Researcher: The target is a bacterial DNA-binding protein of the MmcQ/YjbR family, possibly just one domain of it, and the binder is a nanobody.

Target sequence: MRTRKEVIEFCMSLKQVYEDYPFHDSNWTLMRHEMNKKTFAFIFERNGHIWVNIKCDPEWILVWRETYDSVVPAFHMNKKYWNSIILDGSVPDEDIKRMIGESYDLIQAGIRRQK

Starting nanobody: QVQLAESGGGLVQAGGSLRLSCAASGRIFDFILIGWFRQAPGKERDFVAGILNSRNKTYYADSVKGRFTITRDNYKNTLYLQMDSLKPEDTAVYYCKGLRYDRSTGRYEKVWGQGTLVTVSS

A model of the two together, with the target as the first chain:
């Protein structure tokens, strides 16, 4: 998984998702929940790669950063809760999907799932 | 639902050792992430050690590196924390916590136990 299109397609496979372009800068694609309009993935190009900002459980966020050089504190987001995934081929697709999927669930209503 | 249950806490002298166990009611290798956290009185909960199952890779907080060892037994569905060279600052309630994908709901689930108290006296 390396392209904006690939990330959009995966995000769309999650239920009740839409893509949005709220900024005049079309470089930023926001993947949002239909029900609450909140963004679970920010997709953008930076330094020759596609980047994806996703929300992560703060208790596990450092494990992801220590595992992959291409998982870093999020660009333009609260680094306590957000990571950037740099899609340079070094992060396996399964872990990219897991991090996006966790972000999707964390953002969906912020409900009792966070016990 | 999968449950986690900690055991093995107790009172130990500084410099001593203790082994914590975390029994899973389901398959432990189905967790994406599983590990140990601790909360000292009046403090926030801190990461201690963890395993990323997909990479079979272990991680440690700097404060415990070289003293603590995390292991898992996929056959017994049990996570362990071997704690050596214990210090009074290791005194805390220790929690086993994991992240798993629940196929029946299609959602990621955080799972943790009730904790086990470790007291290290000087």
């Amino acid at each position: 998984m390396r392209t904006r299109k690939e990330v959009i397609e995966f995000c769309m496979s999650l239920k009740q998702v839409y893509e949005d372009y709220p900024f005049h800068d079309s470089n930023w694609t926001l993947m949002r929940h239909e029900m609450n309009k909140k963004t679970f993935a920010f997709i953008f190009e930076r330094n020759g790669h596609i980047w994806v900002n996703i929300k992560c459980d703060p208790e596990w966020i450092l494990v992801w950063r220590e595992t992959y050089d291409s998982v870093v504190p999020a660009f333009h987001m609260n680094k306590k809760y957000w990571n950037s995934i740099i899609l340079d081929g070094s992060v396996p697709d399964e872990d990219i999907k897991r991090m996006i999927g966790e972000s999707y669930d964390l953002i969906q209503a912020g409900i009792r799932r966070q016990k | 639902q999968v449950q986690l249950a900690e055991s093995g806490g107790g009172l130990v002298q500084a410099g001593g050792s203790l082994r914590l166990s975390c029994a899973a009611s389901g398959r432990i290798f189905d967790f994406i992430l599983i590990g140990w956290f601790r909360q000292a009185p009046g403090k926030e909960r801190d990461f201690v050690a963890g395993i990323l199952n997909s990479r079979n890779k272990t991680y440690y907080a700097d404060s415990v590196k070289g003293r603590f060892t995390i292991t898992r037994d996929n056959y017994k569905n049990t996570l362990y924390l071997q704690m050596d060279s214990l210090k009074p600052e290791d005194t805390a309630v220790y929690y086993c916590k994991g992240l798993r994908y629940d196929r029946s709901t299609g959602r990621y689930e955080k799972v943790w136990g009730q904790g086990t108290l470790v007291t290290v006296s000087s």

What is the site like?

Modeller: It is mostly helical. The target offers hydrophobic W60, V63 and W64, acidic D57, E59, D95, E102 and D105, and neighbors such as T67, R98 and Q108. All structures and binding effects here are computed predictions, not laboratory measurements. Numbering is sequential along each chain, without an antibody scheme, and changes are always in the binder.

Researcher: The starting design is the current lead. How does a trial of L52→I, S54→N and R107→I fare?

Modeller: It is strongly disfavored by the calculation. In CDR2, L52 rests on target W64 and T67, and S54 hydrogen-bonds to target D95. In CDR3, R107 lies against target D105 and hydrogen-bonds to Q108. The variant has no reliable placement, so the blame cannot be divided.

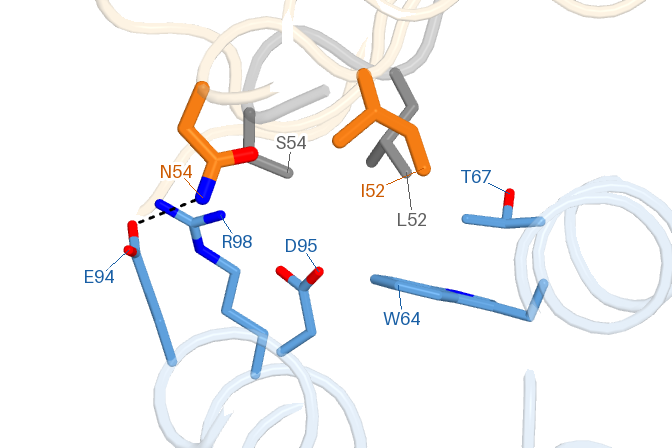
L52→I and S54→N near target W64, T67 and D95, with old side chains gray, new ones orange and target residues blue. Throughout, dashed lines are the polar contacts of just the one model drawn; the text follows the consensus of the predictions, so the two can differ.

Researcher: What about L52→F, Y59→N and K110→G?

Modeller: The calculation heavily disfavors them and finds no dependable pose. CDR2's Y59 covers target V63, E66 and T67, while CDR3's K110 forms a salt bridge with target D57. Losing a ring and a charge may hurt, and the effect of F52 cannot be separated out.

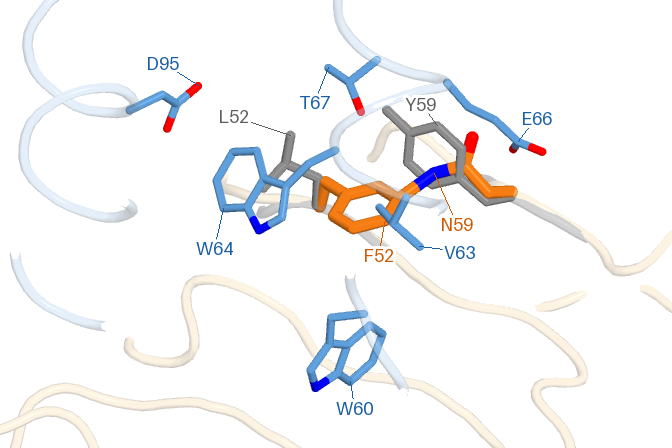
L52→F and Y59→N near target V63, W64 and T67, with the variant laid onto the earlier pose.

Researcher: And L52→F with L33→V?

Modeller: That pair is also sharply disfavored, with its position uncertain. L33, in CDR1, nestles against target W60, V63 and W64. The shorter valine may not reach them, though neither change is isolated.

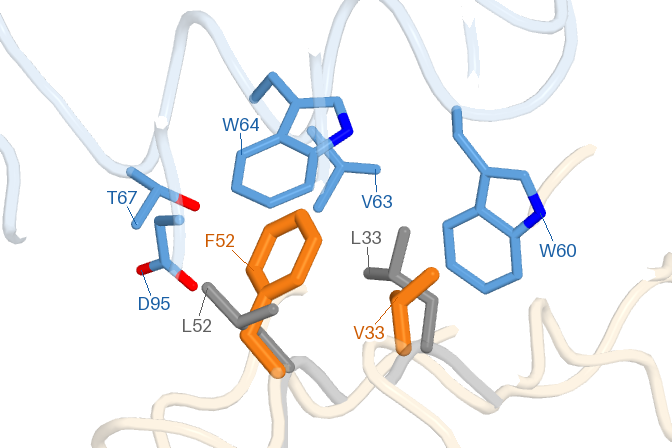
L52→F and L33→V beside target W60, V63 and W64.

Researcher: How about I32→T, S54→D and L99→F?

Modeller: The calculation disfavors this trial. In CDR1, I32 touches target W64 and R98, whereas threonine keeps only R98. D54 pairs with target R98 but comes near the like-charged E94. CDR3's position 99 keeps touching target E102. Elsewhere, binder R55 gains a salt bridge with target D95, and L52 loses target T67. Lost packing and repulsion may outweigh the new charge pairs.

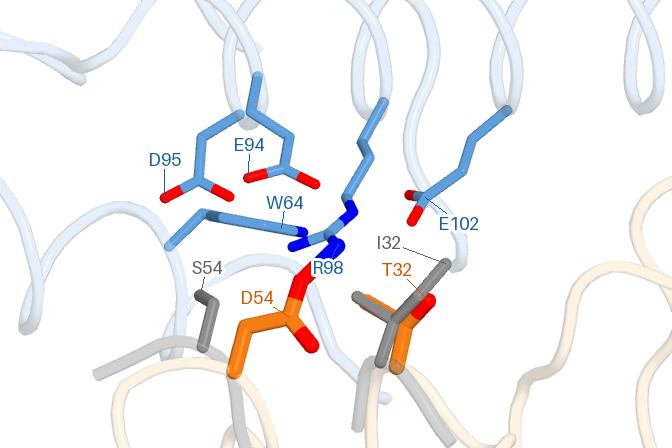
S54→D and I32→T near target W64, E94 and R98.

Researcher: What happens with G35→V, K97→Y and R107→N?

Modeller: They are disfavored by a wide margin, and no clear pose emerges. G35 in CDR1 only grazes target W60, so valine might crowd it. Tyrosine cannot reproduce the salt bridges from CDR3's K97 to target D57 and E59, and position 107 loses its charge too.

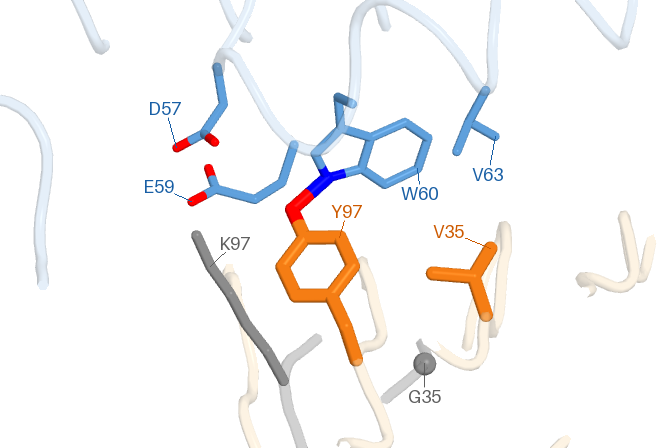
K97→Y and G35→V near target D57, E59 and W60.

Researcher: Take L33→I, R55→F and L99→N.

Modeller: The calculation strongly disfavors the set and cannot place it with confidence. Isoleucine branches closer to the backbone than L33, which could upset the fit against the target's tryptophans. CDR2's R55 only brushes the target around Y68 and D95, and asparagine makes position 99 polar. Any of these could contribute.

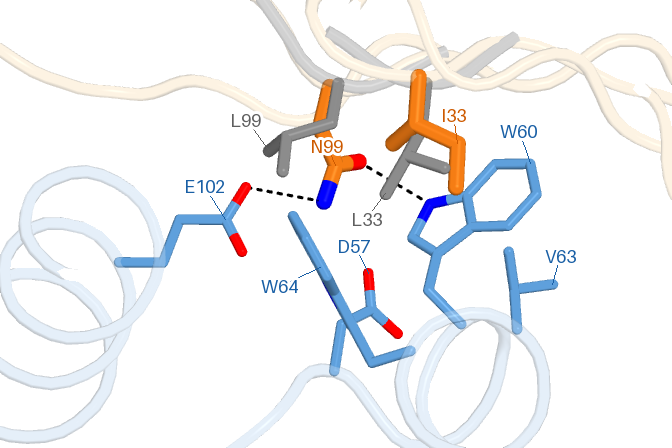
L33→I and L99→N near target W60, W64 and E102.

Researcher: And L99→F alone?

Modeller: It is disfavored. Like leucine, the ring contacts target E102 and gains no other partner, so the contacts leave the decline unexplained.

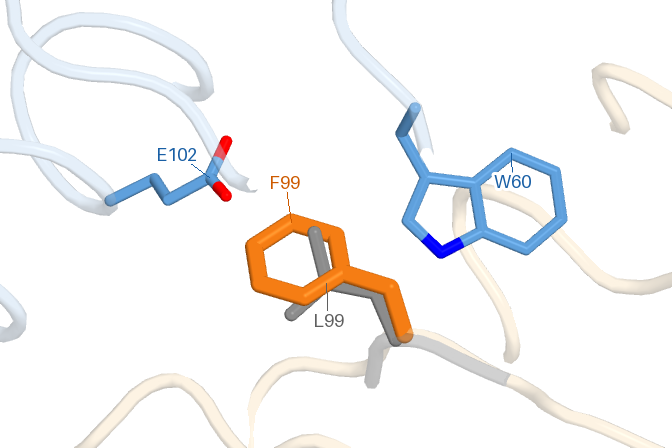
L99→F beside target W60 and E102.

Researcher: What of L33→W with S54→Y?

Modeller: The calculation disfavors them severely, leaving no trustworthy pose. Tryptophan may be too bulky where L33 meets the target's hydrophobic patch, and tyrosine may not fit where the small serine bonds to target D95.

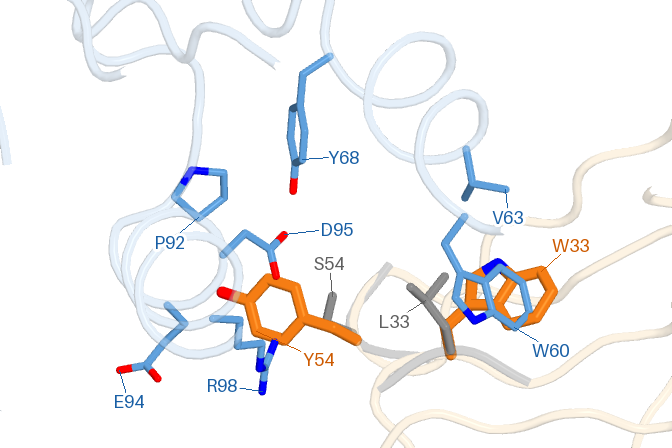
L33→W and S54→Y near target W60, V63 and D95, with the variant laid onto the earlier pose.

Researcher: How does R107→Q do by itself?

Modeller: That one change is strongly disfavored, and the placement becomes uncertain. Glutamine can hydrogen-bond, but it is shorter than arginine and neutral. I infer that reach or positive charge matters beside target D105 and Q108.

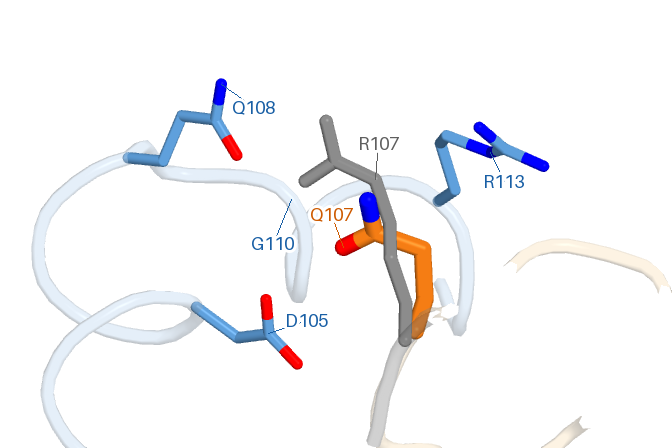
R107→Q near target D105 and Q108.

Researcher: What about L99→I, R107→G and Y108→G?

Modeller: This trial is disfavored by the calculation and has no settled pose. CDR3's Y108 lies across target G101, E102 and D105, with a backbone hydrogen bond to D105. Two glycines remove large contacting side chains and probably loosen the loop. The effect of I99 is unknown.

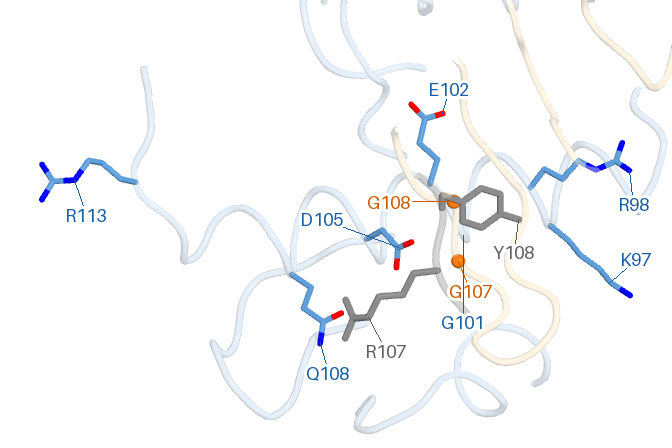
Y108→G and R107→G near target G101, E102, D105 and Q108.

Researcher: And L52→A?

Modeller: The calculation heavily disfavors it, with no firm placement. A methyl group probably cannot fill the space leucine occupies against target W64 and T67. The current lead is still the starting design.

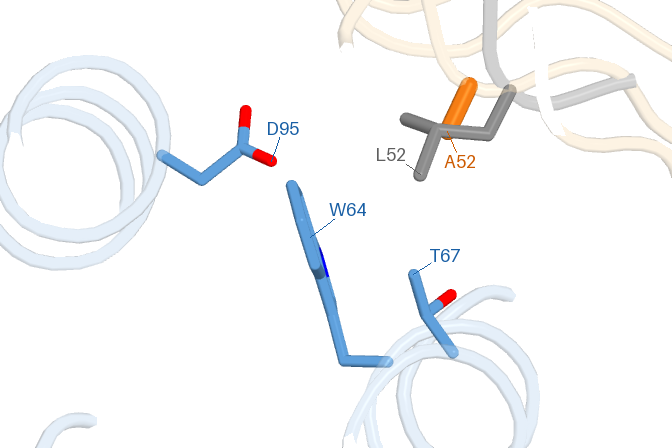
L52→A beside target W64 and T67.

Researcher: How do F29→L and K110→Q fare?

Modeller: They are strongly favored by the calculation and become the current lead. Glutamine trades the lysine's salt bridge with target D57 for hydrogen bonds to target D57, W60 and E102. An amide can both donate and accept, which may suit this mixed surface. Position 29 in CDR1 has no consistent target contact with either residue, but an indirect contribution remains possible.

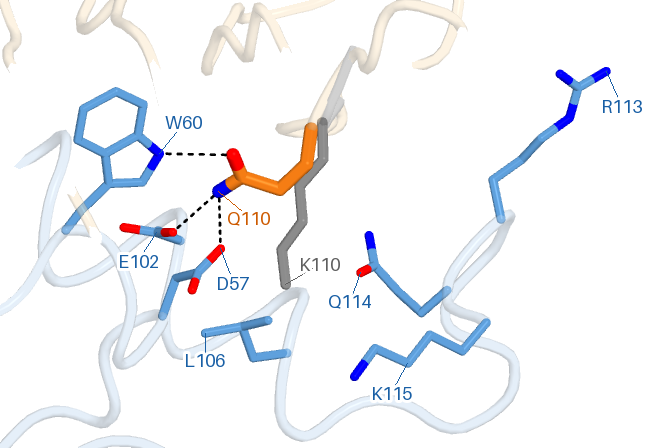
K110→Q near target D57, W60 and E102.

Researcher: From there, what do I34→K, K57→Q and R107→S do?

Modeller: The calculation sharply disfavors them, and the pose is unresolved. I34 in CDR1 hardly meets target W60, and lysine there might disturb the nanobody's core. Binder K57 in CDR2 has no regular target contact. Serine removes the long, charged side chain beside target D105, echoing the earlier changes at 107.

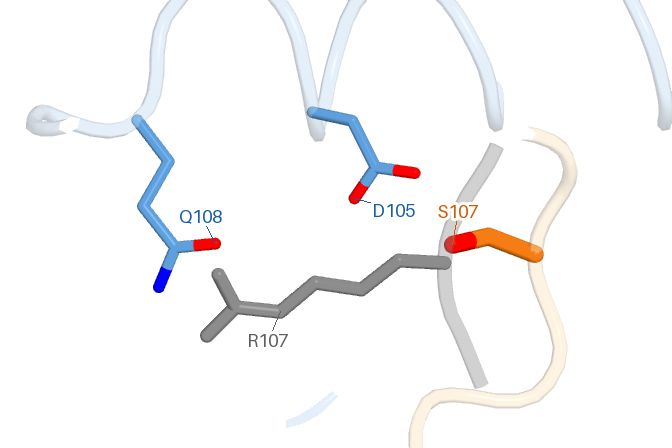
R107→S near target D105 and Q108, with the variant laid onto the earlier pose.

Researcher: What about K97→S alone?

Modeller: It is greatly disfavored. Binder K97 bridges target D57 and E59 and leans on W60, while serine merely skims W60. Framework R45 also loses its salt bridge with target E59, and Q110 its bonds to target D57 and E102. Although R107 regains a bond to target Q108, the lysine appears to support a whole polar network.

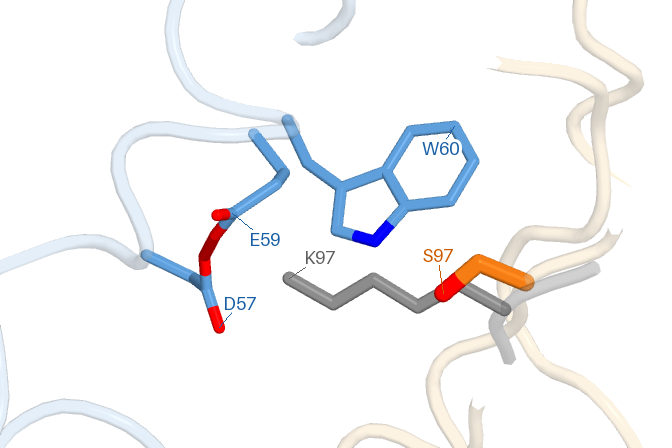
K97→S near target D57, E59 and W60.

Researcher: And L99→F on the current lead?

Modeller: Here the calculation favors it, and it is carried forward. The ring now touches target W60 as well as E102, though L33 loses target V63 and Q110 its bond to target D57. The same change was disfavored before L29 and Q110 arrived, so its value depends on context. Perhaps replacing K110 lets the ring settle against the tryptophan.

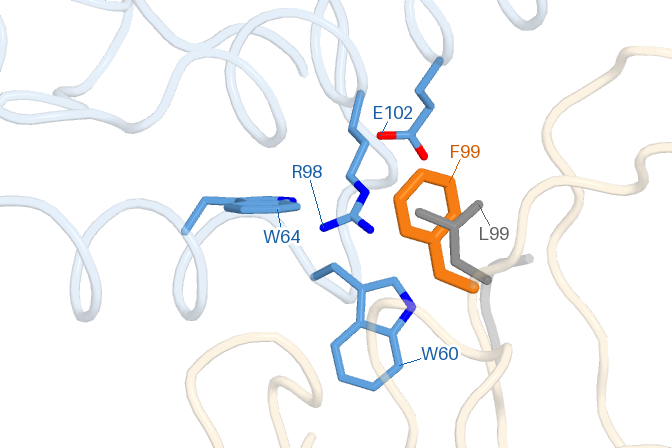
L99→F beside target W60, W64 and E102.

Researcher: How about L52→F, D102→N and R107→K?

Modeller: The trio is favored and becomes the current lead. F52 keeps target W64 and T67 and also reaches D95. K107 preserves the positive charge and the contacts with target D105 and Q108. Binder position 102, in CDR3, makes no lasting contact either way. No single change can take the credit, but the earlier setbacks involving F52 may have come from its companions or its background.

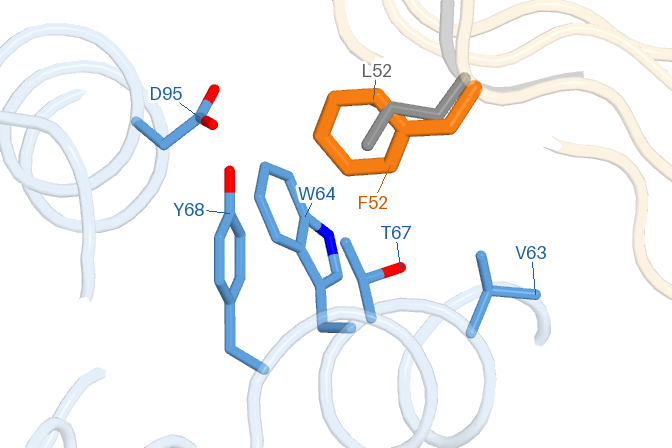
L52→F beside target W64, T67 and D95.

Researcher: What do Y59→F and G106→L give?

Modeller: The calculation is about neutral on them, so the current lead stays. F59 still covers target V63, E66 and T67 without the hydrogen bond to T67, suggesting that the ring matters more than the hydroxyl. In CDR3, G106 just grazes target D105, and leucine finds no steady partner.

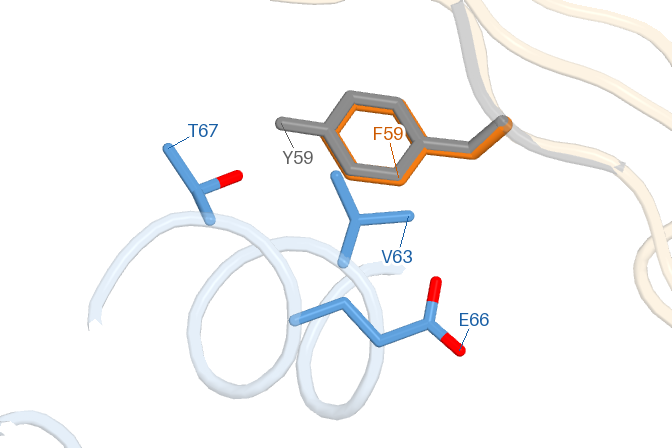
Y59→F beside target V63, E66 and T67.

Researcher: And R55→T with Y108→I?

Modeller: These are heavily disfavored, with no convincing pose. In the current lead, R55 rests on target Y68, and Y108 spans target R98, G101 and E102 while its backbone bonds to D105. Shorter, branched side chains may cover neither surface well.

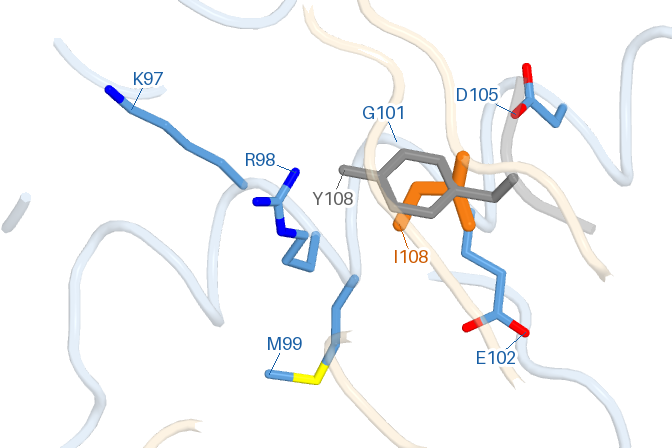
Y108→I near target R98, G101, E102 and D105.

Researcher: What about S54→K, Y59→H and Y108→L?

Modeller: The calculation strongly disfavors them, and the nanobody shifts to a different pose. Position 54 goes from brushing target D95 and R98 to brushing E66. H59 keeps none of the tyrosine's contacts. L108 moves onto target W60 and W64, with a backbone bond to R98. Replacing both tyrosines may remove supports for the earlier orientation.

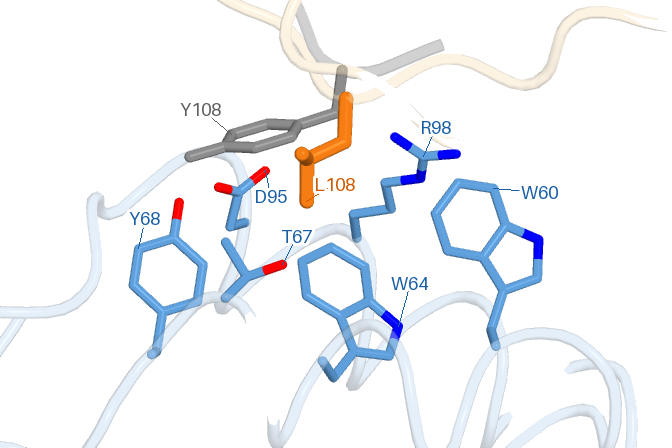
Y108→L near target W60, W64 and R98, with the old binder laid onto the new pose.

Researcher: Which design comes out best overall?

Modeller: The one carrying F29→L, L52→F, L99→F, D102→N, R107→K and K110→Q. The calculation strongly favors it over the start and is confident in its interface, though real binding remains unknown.

Final sequence: QVQLAESGGGLVQAGGSLRLSCAASGRILDFILIGWFRQAPGKERDFVAGIFNSRNKTYYADSVKGRFTITRDNYKNTLYLQMDSLKPEDTAVYYCKGFRYNRSTGKYEQVWGQGTLVTVSS

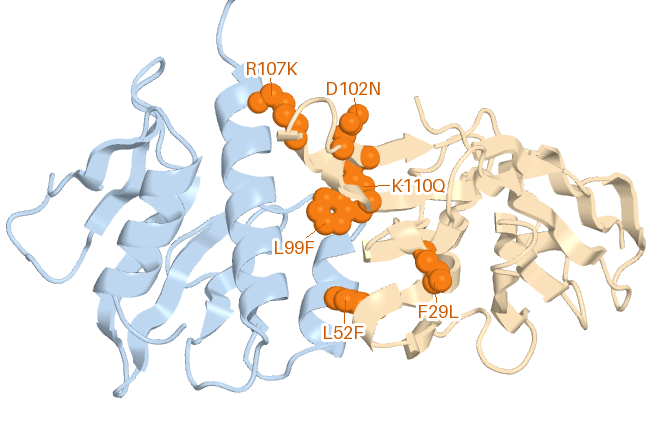
The final complex, with the target pale blue, the binder pale orange and side chains that differ from the start as orange spheres.

Researcher: What does this target want from a binder?

Modeller: The predictions favor hydrophobic cover over target W60, V63 and W64, supplied by binder I32, L33, F52 and F99 with framework F37 and F47. F99 is favored only in the background containing L29 and Q110. Aromatic rings at binder 59 and 108 appear to suit the flanking helical surfaces, and the hydroxyl at 59 seems dispensable.

Around that core, they favor binder K97 facing target D57 and E59, backed by R45, and a long, positive side chain at 107 beside target D105 and Q108. Charge is not needed at every acid, since the best design uses neutral glutamine at 110 to bond with target W60 and E102.

The clearest things to avoid are cutting binder 52 down to alanine, replacing the lysine at 97 with serine and neutralizing 107. Replacing L33 or Y108 is also consistently disfavored, although that evidence comes only from combined changes.